# Antibody swaps against a Clostridium helix-turn-helix protein

The target is a Clostridium helix-turn-helix conjugative transposon-like domain-containing protein.

Target sequence: MLKSAKQELQRVVELAKKGDEKAKENIMLRFKPFVKLYVQAVSPVTRHENDLIKVGMLAVLNAIQSYDINKNNFVEYVEGLIKNSFKHAMEK

Starting heavy (HC) and light (LC) chains, each numbered sequentially: VH: EVQLQQSGAELVRPGASVKLSCTASGFTIADHNMHWVKQRPEQGLEWIGRISLLLADLEYDPSFQGKATITADTSSNTAYLELSSLTSEDTAVYYCTRDITDDDEDNIYWGQGTSVTVSS VL: DIQMTQSPASLSASVGETVTITCRASGNIEHLLAWYQQKQGKSPQLLVYNARKLADGVPSRFSGSGSGTQYSLKINSLQPEDFGSYYCQHYSFRSPFTFGGGTKLEVK

All structures and outcomes here are computed predictions, not measurements.

## HC L to Q at position 58, LC F to Y at position 93

The model expects binding to fall sharply, and finds no reliable pose. HC L58 had rested against target L2, and LC F93 against target F34, Y38 and K83. Both swaps add polarity to greasy contacts, so either could be responsible. The starting sequence remains the working design.

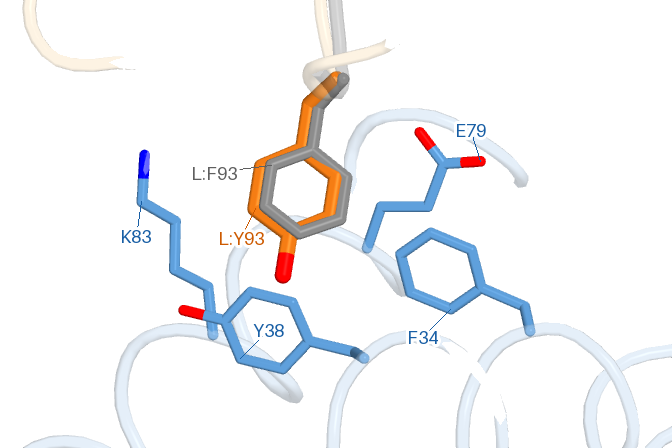
LC F to Y at position 93 on the earlier pose, old side chain gray, new orange, and target F34, Y38 and K83 blue. These views use one predicted model apiece and draw its polar contacts as dashes; the text follows the consensus of the predictions, so the two can differ.

## HC L to Q at position 55, LC E to K at position 30

Predicted binding is essentially unaltered, so neither swap is kept. In a shifted pose, HC Q55 still touches target F31 and V75 and hydrogen-bonds to the R30 backbone. LC K30 trades glutamate's bonds to target Y38 and K83 for contacts with A41 and M90. Gains may offset losses.

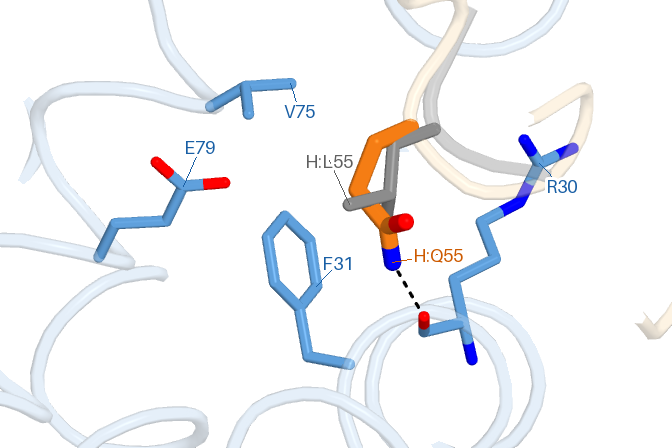
HC L to Q at position 55, with target R30, F31 and V75.

## HC L to D at position 54, HC T to S at position 101

These swaps severely impair predicted binding and are dropped. HC L54 had lain against target R30, with a backbone hydrogen bond, while HC T101 grazed target P33. Aspartate might seem suited to arginine, but it removes nonpolar surface. With no credible pose, the cause stays uncertain.

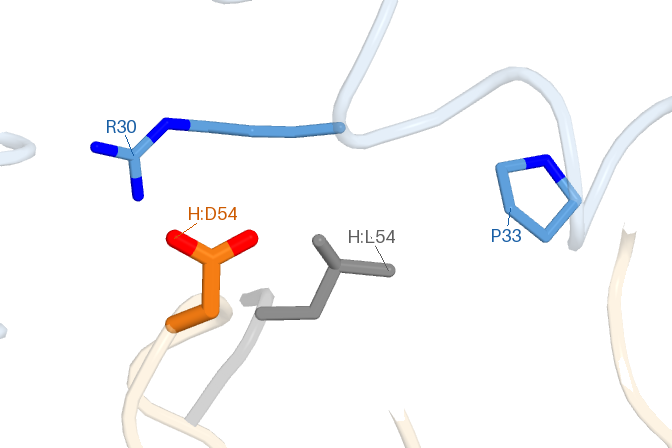
HC L to D at position 54 on the earlier pose, with target R30 and P33.

## LC R to Q at position 52, LC F to Y at position 93

Predicted engagement is greatly reduced, leaving no dependable pose, and the variant is discarded. LC R52 had hydrogen-bonded to the target's A41 backbone, which shorter glutamine may not reach. LC Y93 recurs, making its added hydroxyl near target F34 and Y38 a suspect, though never in isolation.

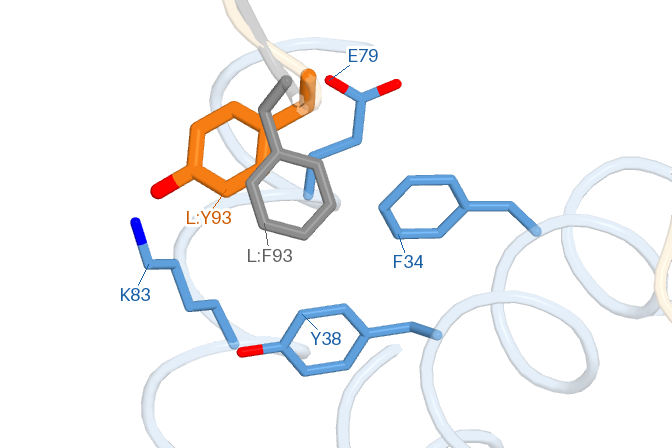
LC F to Y at position 93 on the earlier pose, with target F34, Y38 and K83.

## HC L to D at position 54, HC A to E at position 56

Predicted affinity stands far below the working design's, again without a trustworthy pose. HC A56 had nestled against target A5, K6 and L9, where glutamate may be too large and charged. HC D54 could also explain the loss. Neither is kept.

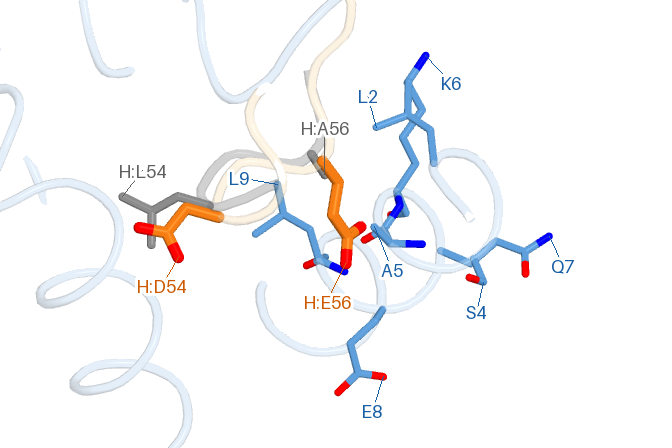
HC L to D at position 54 and A to E at position 56 on the earlier pose, with target A5, K6 and L9.

## HC L to Y at position 54, LC K to R at position 53

This pair boosts predicted binding and enters the working design. HC Y54 keeps the backbone bond and packing with target R30, offering a ring suited to arginine's flat end. LC R53 retains lysine's contact with target Q40 and adds a salt bridge to E49. HC D102 also pairs with target K36. Either swap could supply the gain.

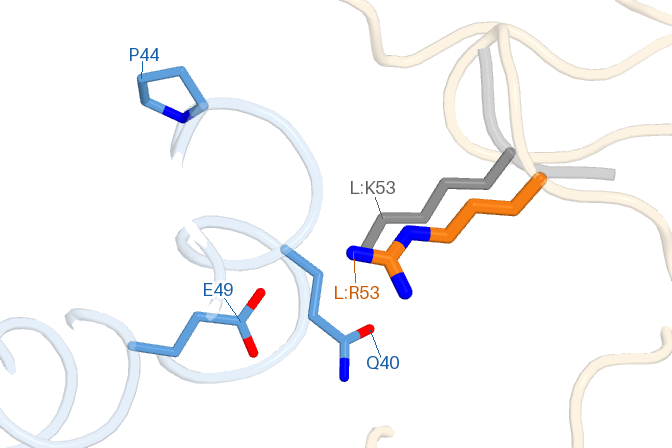
LC K to R at position 53, with target Q40 and E49.

## HC L to I at position 55

The model expects binding to drop steeply and cannot place the variant confidently, so leucine stays. It had fitted against target R30, F31 and V75. Isoleucine is similarly greasy but branches next to the backbone. Since glutamine was tolerated in an earlier pair, shape probably matters more than greasiness here.

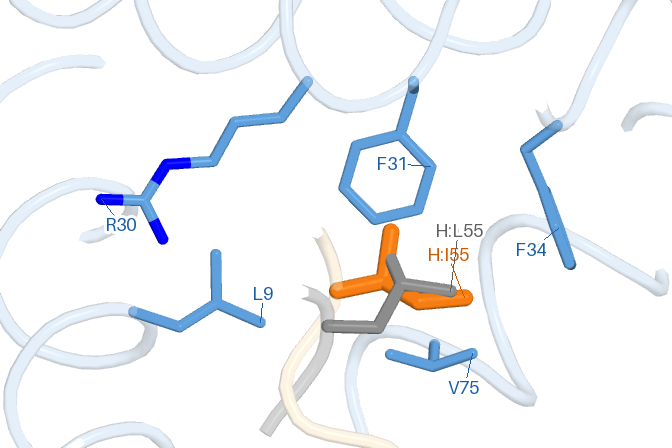
HC L to I at position 55, with target R30, F31 and V75.

## HC D to E at position 57

Predicted binding improves, and the swap is kept. Aspartate only brushed target L2, whereas glutamate, with the same charge and an extra carbon, lies against V75. Reach may explain the gain, although other contacts change: LC R52 bonds to the target's S43 backbone, and HC D102 loses its K36 salt bridge.

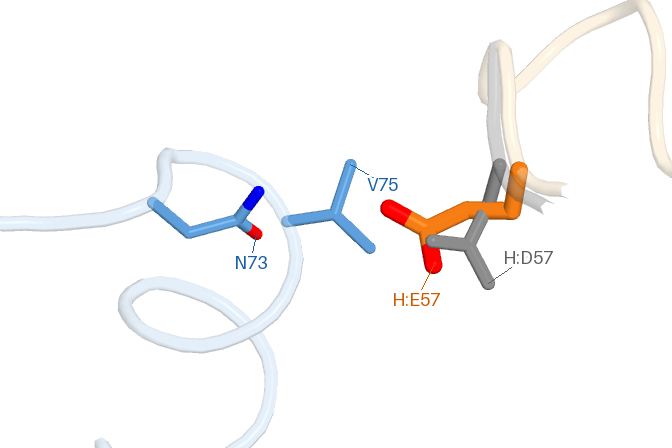
HC D to E at position 57, with target N73 and V75.

## HC T to S at position 28

This swap impairs predicted binding and is dropped. Neither side chain steadily touches the target, yet LC E30 loses its salt bridge to target K83, and LC N50 and R52 lose bonds to the target backbone. Local contacts do not explain these distant effects.

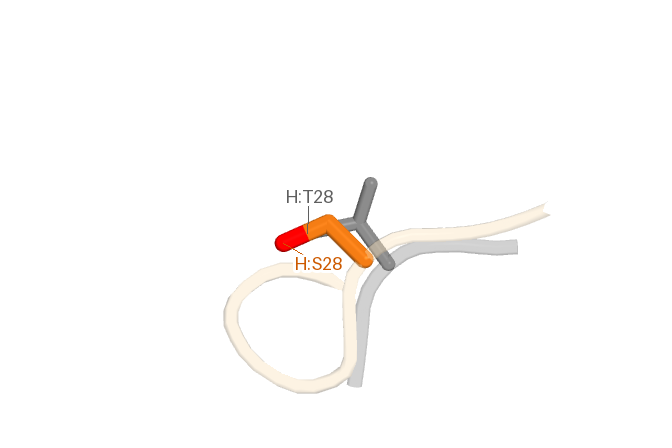
HC T to S at position 28, with no target residue nearby.

## HC D to T at position 102, LC S to T at position 92

Predicted engagement is comparable, so the working design stands. HC T102 settles against target P33 and K36, which aspartate only skimmed, while LC position 92 stays clear of the target. LC E30 loses its contacts with target Y38 and K83, perhaps cancelling the extra packing.

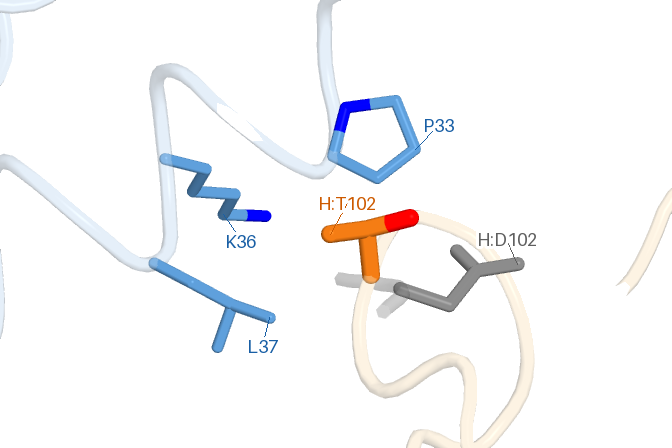
HC D to T at position 102, with target P33, K36 and L37.

## HC T to I at position 101, HC D to R at position 103

Predicted affinity rises above the working design's, and both swaps are kept. The pose shifts. HC I101 lies against target K36 and L37, where threonine only grazed P33. HC R103 gives up aspartate's salt bridge to target K36 and contacts L29 and P33. HC D106 takes over that bridge and bonds to target Q40, while HC E57 leaves target V75. Better coverage of nonpolar surface may explain the pair's gain.

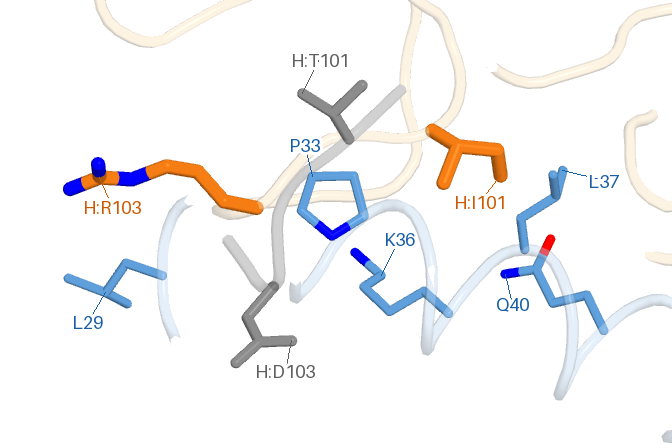
HC T to I at position 101 and D to R at position 103 on the new pose, with target L29, P33, K36 and L37.

## LC E to L at position 30, LC F to L at position 93

These leucines leave predicted binding about as it was and are not kept. LC L30 meets target A41, which glutamate barely reached. LC L93 preserves phenylalanine's contact with target L37 and adds Y38, while LC N50 loses packing against target Q40. An aromatic ring seems dispensable here.

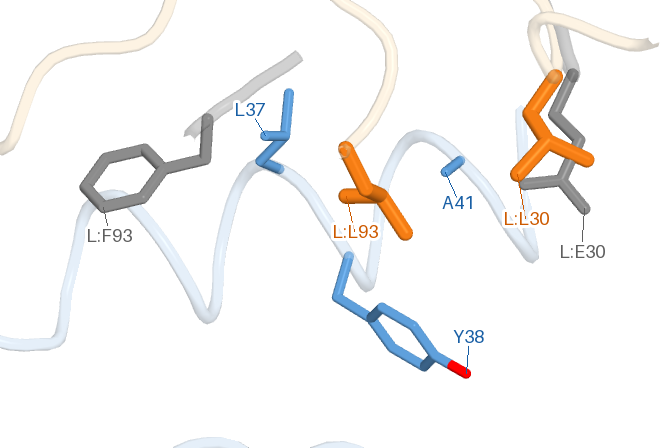
LC E to L at position 30 and F to L at position 93 on the new pose, with target L37, Y38 and A41.

## LC S to T at position 92

The model expects binding to hold, and serine stays. It only skims target L37, and threonine makes no lasting contact, so this position probably contributes little.

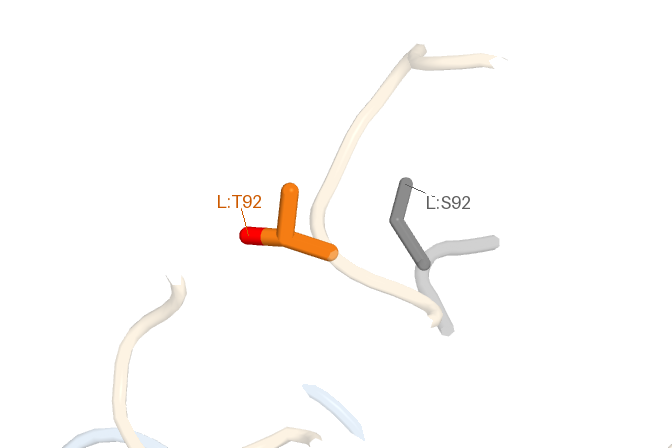
LC S to T at position 92, with no target residue nearby.

## LC R to L at position 53, LC Y to H at position 91

Predicted binding weakens, and both swaps are dropped. LC L53 cannot form arginine's salt bridge to target E49 and scarcely reaches Q40. Smaller, more polar LC H91 loses tyrosine's contact with target L37. The pose shifts, also costing HC I101 and R103 packing contacts. Either swap could be responsible.

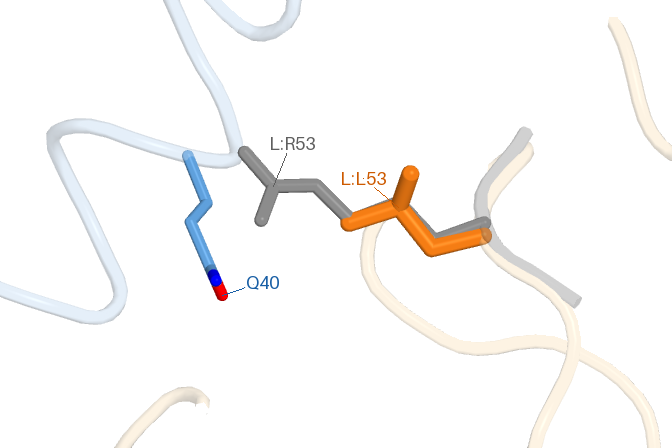
LC R to L at position 53 on the new pose, with target Q40.

## HC D to S at position 99

This swap greatly impairs predicted binding and is discarded. Neither residue steadily contacts the target, but HC D106 loses its bonds to target K36 and Q40, and HC R103 leaves target L29. Aspartate may support the shape of their shared loop, CDR-H3.

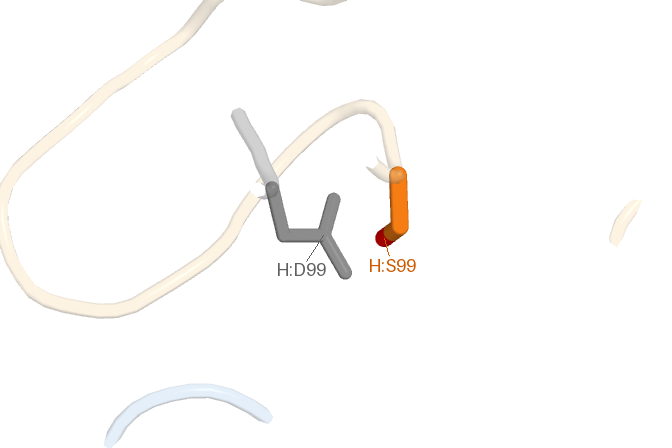
HC D to S at position 99, with no target residue nearby.

## What this target wants from a binder

The best design carries HC Y54, E57, I101 and R103 with LC R53. It has a confidently modelled interface and far better predicted binding than the start.

Final sequence: VH: EVQLQQSGAELVRPGASVKLSCTASGFTIADHNMHWVKQRPEQGLEWIGRISLYLAELEYDPSFQGKATITADTSSNTAYLELSSLTSEDTAVYYCTRDIIDRDEDNIYWGQGTSVTVSS VL: DIQMTQSPASLSASVGETVTITCRASGNIEHLLAWYQQKQGKSPQLLVYNARRLADGVPSRFSGSGSGTQYSLKINSLQPEDFGSYYCQHYSFRSPFTFGGGTKLEVK

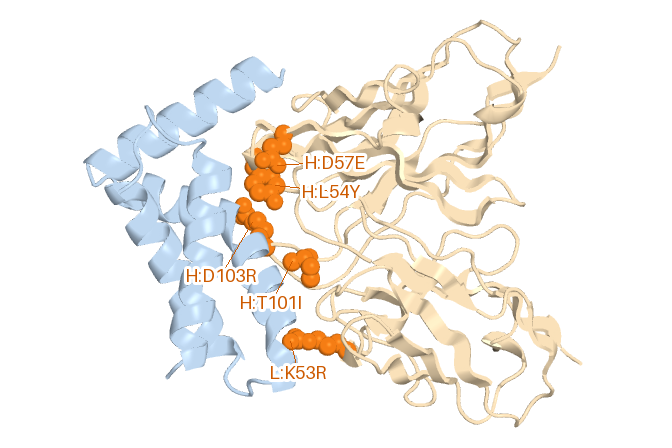
The final complex, target pale blue and binder pale orange, with changed side chains as orange spheres.

In CDR-H2, the predictions favor a large side chain at HC 54 against target R30, leucine at HC 55 against F31, F34 and V75, small alanine at HC 56 against A5 and K6, and leucine at HC 58 against L2. Glutamate is preferred to aspartate at HC 57, though its contact does not persist.

They also favor surrounding target L37 with hydrophobic side chains from HC I101 and LC L32, Y91 and F93, while long HC R103 covers target L29 and P33. Complementary charges pair HC D106 with target K36, LC R53 with E49, and LC R94 with E79.

The predictions argue against isoleucine at HC 55, and against serine at HC 28 or 99, even though these last positions lack steady target contact. Aspartate at HC 54 and tyrosine at LC 93 also look risky, but appear only in paired swaps.